Scientist: The target is the UPF0102 protein SAMN02745181_1387, from Verrucomicrobiales.

Target sequence: MTDRQGERIAPHEIGRMGEKMARLQLMKEGRRILYKNFRGPKGGEVDIVARDGEVLTFVEVKTRRRREGSRPLDAVTPAKQELIERGARAWLYMLKETDFLWRFDVVEVTLEEGKKPEVNVVKDFF

Starting minibinder sequence: MKEMIDLLRKLGNTKDPEERAAIKKELRERFGKKGQRFLDVMDNDGTEESRNQLRQFANALEFYFF

This is the structural model for those sequences.
Amino acid sequence: MTDRQGERIAPHEIGRMGEKMARLQLMKEGRRILYKNFRGPKGGEVDIVARDGEVLTFVEVKTRRRREGSRPLDAVTPAKQELIERGARAWLYMLKETDFLWRFDVVEVTLEEGKKPEVNVVKDFF
Amino acid sequence: MKEMIDLLRKLGNTKDPEERAAIKKELRERFGKKGQRFLDVMDNDGTEESRNQLRQFANALEFYFF
């Protein structure tokens, strides 16, 4: 993807676009966005924390550009999964005495020039 | 819970180190372990980034409980 000057959009900007699209889709599905880009003091990370009814969801956003032969969804690496789980544990620790359910979801955002972004929500991914 | 959320938001809106220390002390004294758990997790070094995170967190708690 390129900007108005013909330069490639920085990976950080692509990620921000994907995260925004993910949040909009989750809100459209009825979730309440609670937190964006959580970083715990021990290095845990969660892209989106959102309440899906009675369930606290910890959401990873995967943003990609569609290319020939590309698959839309890649697995979350074990290292990335550990960081997400660590961030979730920090949230659960802060809310320790609150009775709730929780789950890990992935939202895949596929960007393609000339087309609307494609957003795929995968519940209970790990 | 609302009073604790208000203190967290106040901490996120406060730059002066002495005032921040007083707010943190109040969180510990009034809310005990619950207040300490939030201080353990949230980065509270007073930087603009940490204060933004505290404000976002206070809003999140409000939405979660209310």

The structures, and each change's effect on binding, are computed rather than measured.

The first candidate is Phe63Tyr, in binder helix 4. The starting design has no reliable docking position, so the contacts of its Phe63 are unknown. Does the change strengthen or weaken the complex?

Colleague: It is predicted to do neither. The added hydroxyl leaves the docking unresolved, and the starting design remains the current lead.

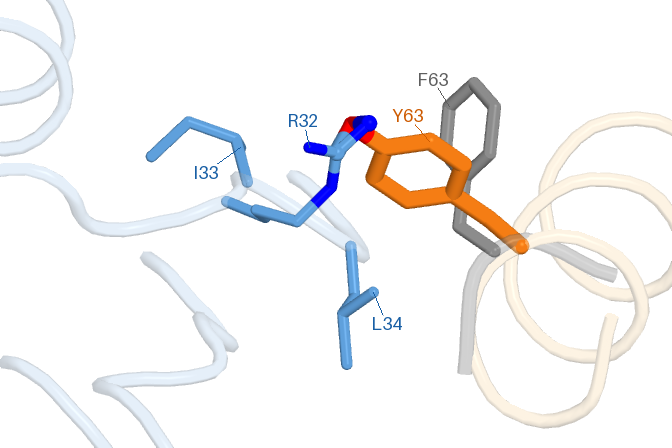
Phe63Tyr with target Arg32, Ile33 and Leu34, showing the old side chain in gray, the new in orange and target residues in blue. Each close-up shows one of several predicted models, with close polar atoms joined by dashes; the discussion ignores those that don't recur across predictions.

Scientist: Binder Phe38, in helix 3, likewise has no assignable contacts. Can Phe38Ile be regarded as beneficial?

Colleague: Yes, the predicted benefit is large. The binder now settles into a defined position, with Ile38 against Met94 on a target helix. The smaller, branched side chain probably fits where the ring could not. This becomes the current lead.

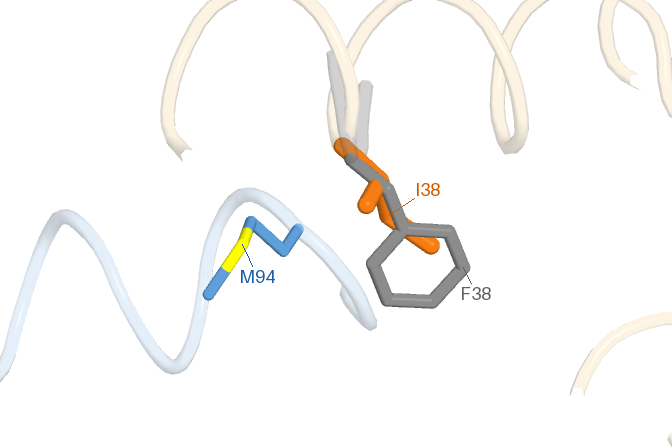
Phe38Ile with target Met94.

Scientist: In binder helix 4, Phe57 rests against target Tyr35, Trp91 and Met94. After Phe57Met, does the binder bind more or less avidly?

Colleague: Much less avidly, the prediction says. Methionine keeps those partners and adds target Phe38. Binder Asp40 and Val41 gain contacts, while binder Leu61 leaves target Leu95. Losing a rigid ring among aromatic neighbours may be costly in this setting, but the contacts don't clearly explain the drop. The current lead stays.

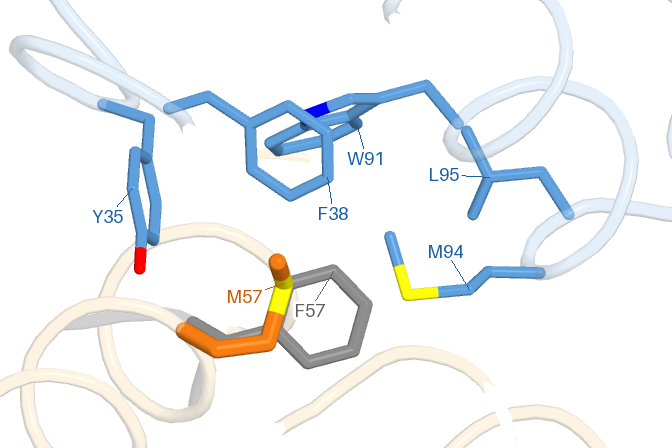
Phe57Met with target Tyr35, Phe38, Trp91 and Met94.

Scientist: Binder Lys34, in helix 3, lies against target Glu97. Is the binder improved by Lys34Ser?

Colleague: It appears not; predicted binding worsens, so lysine stays. Serine hydrogen-bonds to target Glu97, but that may not repay the loss of a positive charge near the acid.

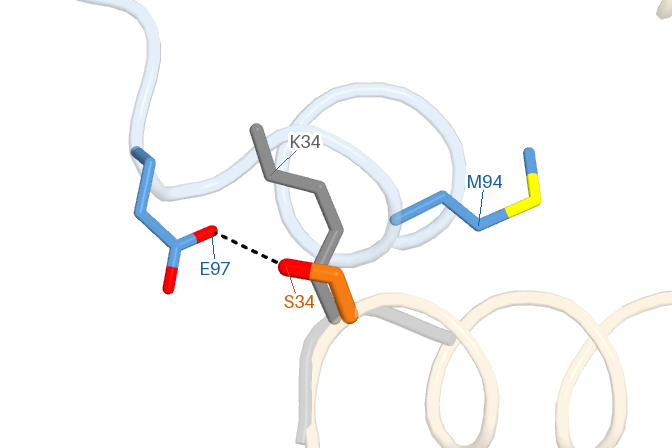
Lys34Ser with target Met94 and Glu97.

Scientist: Next come Phe31Leu, Phe57Met and Tyr64Leu together. Binder Phe31, in a loop, has no lasting target contact, and Phe57 touches target Tyr35, Trp91 and Met94. Binder Tyr64, in helix 4, meets target Arg51 and Phe100, with a backbone hydrogen bond to that arginine. How does this candidate rank against the current lead?

Colleague: Above it in predicted binding, and all three changes are carried forward. Leu64 keeps the backbone bond and nestles among target Leu34, Leu95 and Phe100. Met57 adds target Phe38, Leu31 still has no steady partner, and binder Asp40 gains a hydrogen bond to target Tyr93. Leucine plausibly suits that hydrophobic patch, but no single change can be credited. Since Phe57Met alone hurts, its companions either outweigh it or alter its effect.

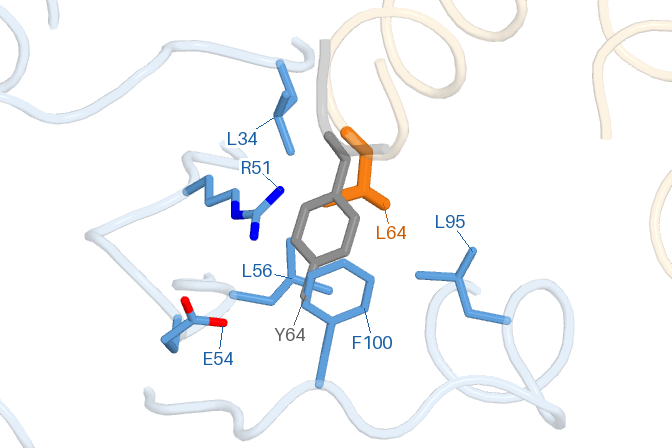
Tyr64Leu with target Leu34, Arg51, Leu95 and Phe100.

Scientist: With binder Leu64 now among target Leu34, Leu95 and Phe100, does Leu64Phe strengthen or weaken the complex?

Colleague: It greatly weakens the modelled complex. The ring touches target Arg51, Leu56, Leu95 and Phe100 but not Leu34. The binder shifts, and its Arg37 loses target Tyr93 and Lys96. The patch probably cannot take a ring without displacing the binder, so leucine stays.

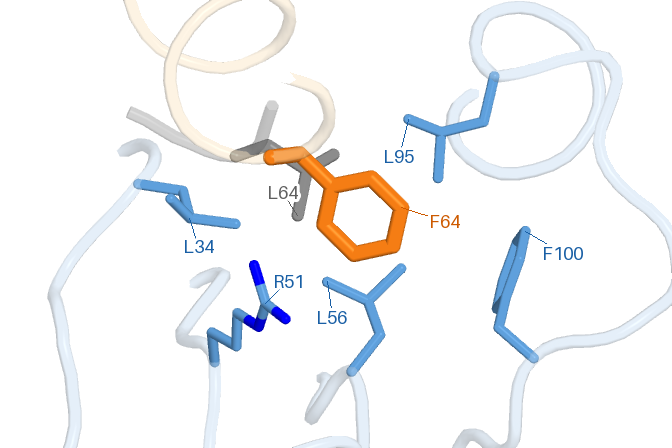
Leu64Phe with target Leu34, Arg51, Leu56, Leu95 and Phe100.

Scientist: Consider Arg37Val, Gln56Phe and Met57Phe. Binder Arg37, in helix 3, hydrogen-bonds to the backbone of target Tyr93 and forms a salt bridge with target Glu97, close to the like-charged Lys96. Binder Gln56, in helix 4, touches target Tyr35 and bonds to the backbone of target Lys36. Met57 meets target Tyr35, Phe38, Trp91 and Met94. Is the set beneficial?

Colleague: No, it is predicted to be very detrimental and is dropped. Val37 retains only a contact with target Tyr93. Phe56 lies along target Leu34, Tyr35 and Lys36, and Phe57 trades target Phe38 for Leu95. The lost hydrogen bonds and salt bridge may matter, though the changes' effects cannot be separated.

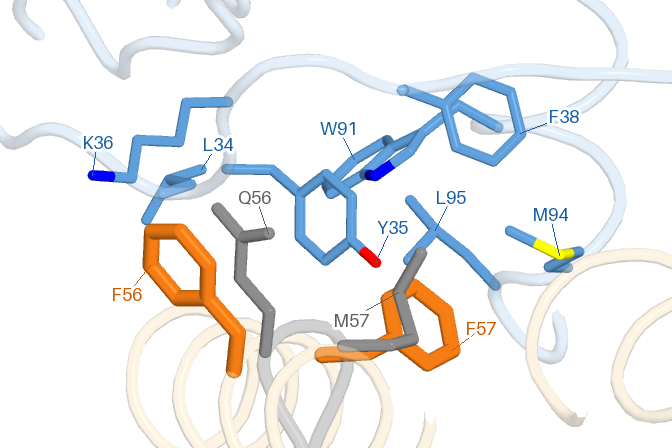
Met57Phe and Gln56Phe with target Leu34, Tyr35, Lys36, Trp91 and Met94.

Scientist: Another candidate combines Arg37Leu, Gln56Arg and Phe63Tyr. Binder Arg37 and Gln56 have the contacts just described, and Phe63 leans on target Arg32. Does it bind more or less avidly?

Colleague: Far less avidly, as modelled, so the current lead holds. Leu37 touches target Pro41, Ala90 and Tyr93, Arg56 only target Tyr35, and Tyr63 target Arg32, Leu34 and Arg51. Polar bonds at binder positions 37 and 56 again disappear, and the added packing apparently fails to compensate.

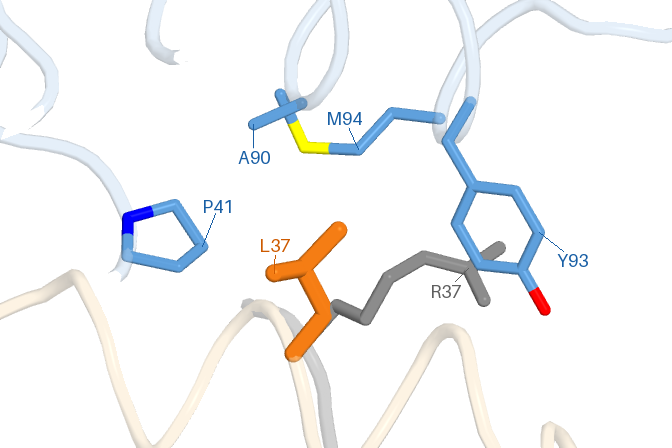
Arg37Leu with target Pro41, Ala90, Tyr93 and Met94, the old binder laid onto the new pose.

Scientist: Back to binder Leu64, which touches target Leu34, Leu95 and Phe100 and has a backbone bond to target Arg51. Is the binder improved by Leu64Glu?

Colleague: It appears not; predicted binding falls sharply, and no reliable docking remains. Even with an arginine nearby, burying a carboxylate among hydrophobic residues is probably too costly. Leucine is kept.

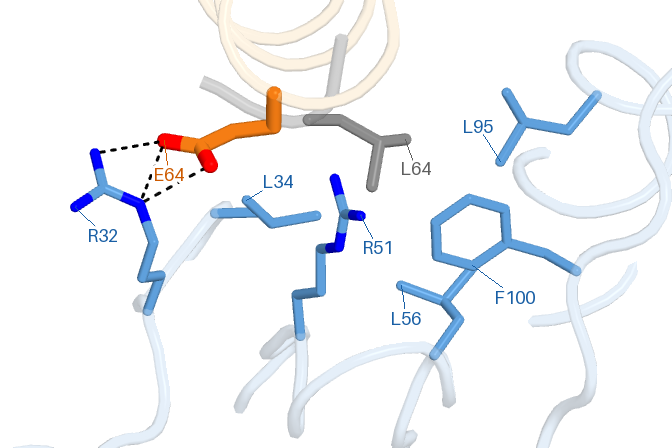
Leu64Glu with target Leu34, Arg51, Leu95 and Phe100.

Scientist: Binder Ile38 sits against target Met94. Where does Ile38His rank against the current lead?

Colleague: Far below it in the predictions, so isoleucine stays. The binder can no longer be placed with confidence. Histidine and phenylalanine both leave the docking unresolved, suggesting that this site prefers a compact aliphatic group to a ring.

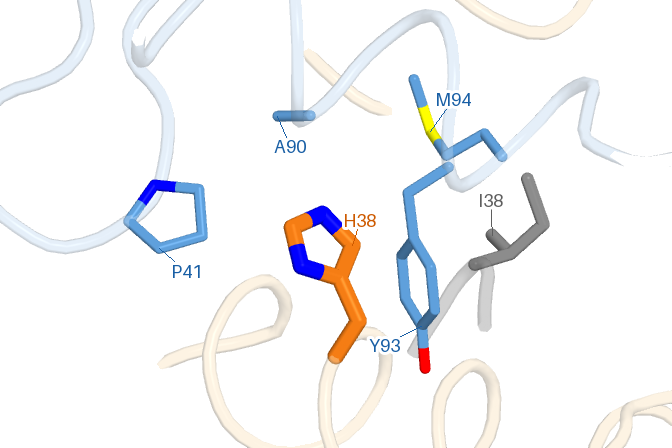
Ile38His laid onto the earlier design's pose, with target Pro41, Ala90, Tyr93 and Met94.

Scientist: Binder Phe63 touches just target Arg32. Does Phe63Asp strengthen or weaken the complex?

Colleague: It is predicted to strengthen it, making this the current lead. Asp63 forms salt bridges with target Arg32 and Arg51 and touches target Leu34. Charge pairing is the likely reason, right beside a position that rejects an acid. The binder also shifts: its Met1, Met4 and Arg30 reach target Lys96, while its Arg37 leaves target Tyr93 and Lys96.

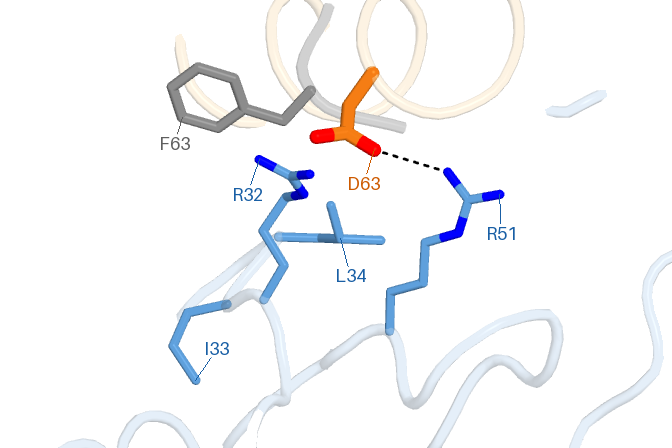
Phe63Asp with target Arg32, Leu34 and Arg51.

Scientist: Now take Gly32Ser, Gly35Lys and Leu61Gln. The binder glycines, in a loop and helix 3 respectively, only graze target Tyr93, while Leu61, in helix 4, contacts target Leu95. Can these changes be regarded as beneficial?

Colleague: No, their computed effect is detrimental, and none is kept. Ser32 still just brushes target Tyr93, and Lys35 meets target Tyr93 and Met94. Gln61 keeps target Leu95 and bonds to the backbone of target Met94. Binder Met4 and Arg30, however, lose target Lys96. That loss, or a polar group on a hydrophobic surface, could be responsible.

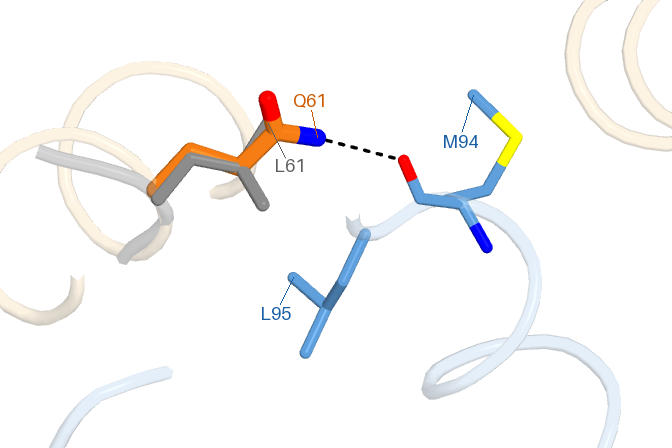
Leu61Gln with target Met94 and Leu95.

Scientist: In the current lead, binder Arg37 merely skims target Pro41. After Arg37Leu alone, is binding more or less avid?

Colleague: Much less avid, by prediction, so arginine stays. Leu37 gains target Tyr93 and Met94, but binder Ile38 loses target Phe38, and binder Met4 and Arg30 lose target Lys96. Leucine may draw helix 3 into a poorer arrangement; the arginine's own slight contact doesn't explain so large an effect.

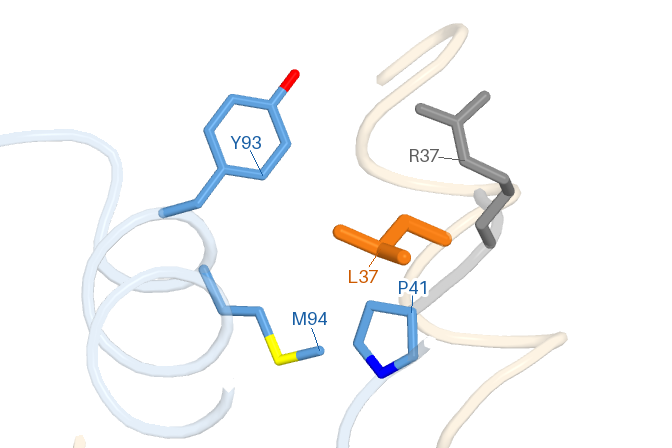
Arg37Leu with target Pro41, Tyr93 and Met94.

Scientist: Is the binder improved by Met1Leu, Val41Ile and Met57Phe? Its N-terminal Met1 touches target Leu95 and Lys96, its Val41 in helix 3 touches target Gly40 and Pro41, and its Met57 touches target Tyr35, Trp91 and Met94.

Colleague: It appears not; modelled binding is far worse, and the current lead stands. Leu1 has no lasting contact, Ile41 adds target Arg39, and Phe57 keeps methionine's partners. Binder Gln53 exchanges a backbone hydrogen bond with target Tyr35 for a bond to the backbone of target Asn37. The lost contacts may contribute, but no one change can be blamed.

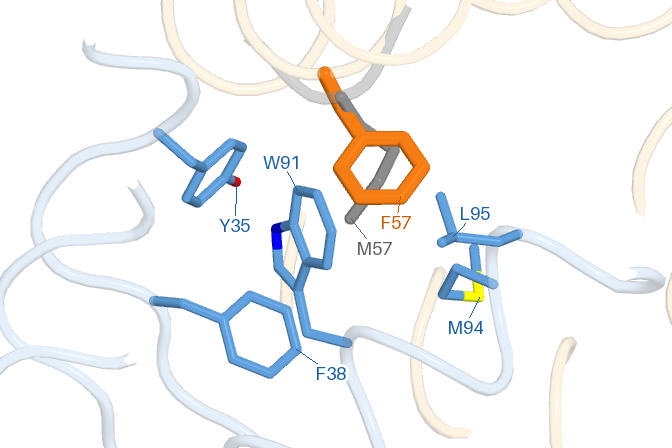
Met57Phe with target Tyr35, Trp91 and Met94.

Scientist: Binder Gln56 still rests on target Tyr35 and bonds to the backbone of target Lys36. How should Gln56Arg alone be ranked?

Colleague: Far below the current lead in predicted binding, so glutamine is retained. Arginine keeps the packing but loses the bond, and binder Gln53 loses a hydrogen bond to target Tyr35. The shorter, neutral amide probably suits this target strand better than a long cation beside a lysine.

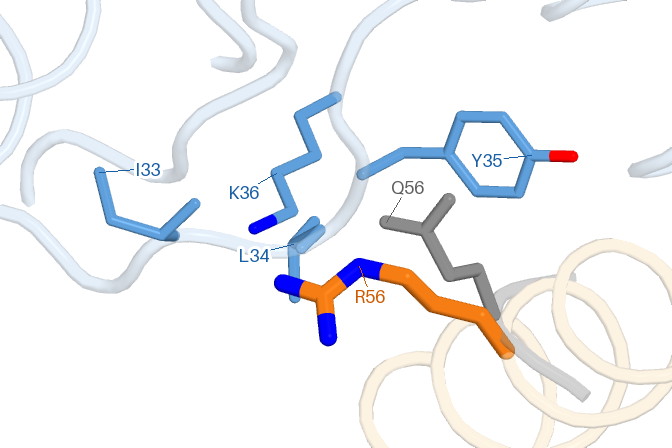
Gln56Arg with target Leu34, Tyr35 and Lys36.

Scientist: What about Gly32Ser, Met57Arg and Asp63Leu? Binder Gly32 grazes target Tyr93, Met57 lies among target Tyr35, Trp91 and Met94, and Asp63 pairs with target Arg32 and Arg51. Do they strengthen or weaken the complex?

Colleague: They are expected to weaken it severely and are not kept. No dependable docking remains. Placing a charge in a hydrophobic cluster and removing the salt bridges are both plausible causes.

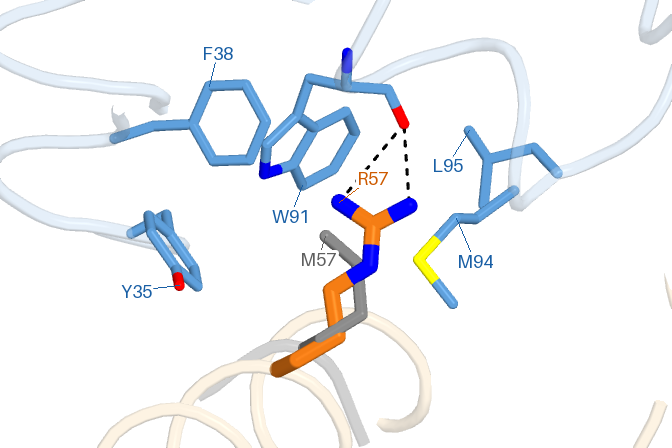
Met57Arg with target Tyr35, Phe38, Trp91 and Met94.

Scientist: Which candidate ranks best overall?

Colleague: The one carrying Phe31Leu, Phe38Ile, Phe57Met, Phe63Asp and Tyr64Leu. It has a confidently modelled interface and is predicted to bind far better than the start.

Its sequence: MKEMIDLLRKLGNTKDPEERAAIKKELRERLGKKGQRILDVMDNDGTEESRNQLRQMANALEDLFF

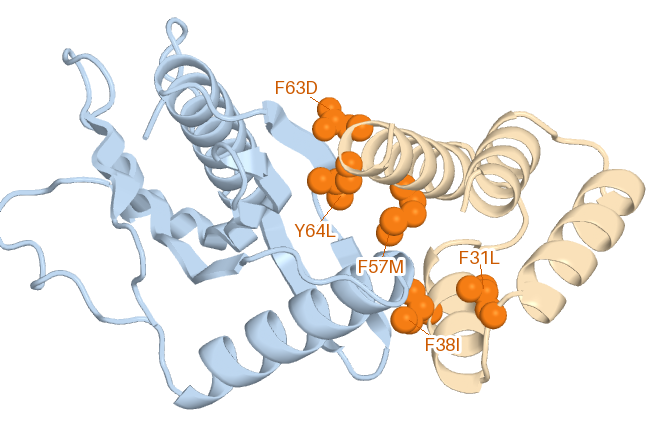
The whole final complex, with the target in pale blue, the binder in pale orange and side chains that differ from the start as orange spheres.

Scientist: So what does this target want from a binder?

Colleague: The predictions favor a hydrophobic face on binder helices 3 and 4, with aliphatic side chains at positions 38 and 64. In the best design, Ile38 fits among target Phe38, Pro41, Ala90, Tyr93 and Met94, and Leu64 fills the patch around target Leu34, Leu56, Trp91, Leu95 and Phe100. Between them, binder Met57 and Leu61 cover target Tyr35, Trp91, Met94 and Leu95, although methionine at 57 comes out ahead only alongside other changes.

Around that face, they favor specific polar residues: an aspartate at 63 for target Arg32 and Arg51, and a glutamine at 56 for the backbone of target Lys36. They disfavor rings at binder positions 38 and 64, an acid at 64, arginine at 56, and replacing binder Lys34 with serine or Arg37 with leucine, even where the replacement makes new contacts.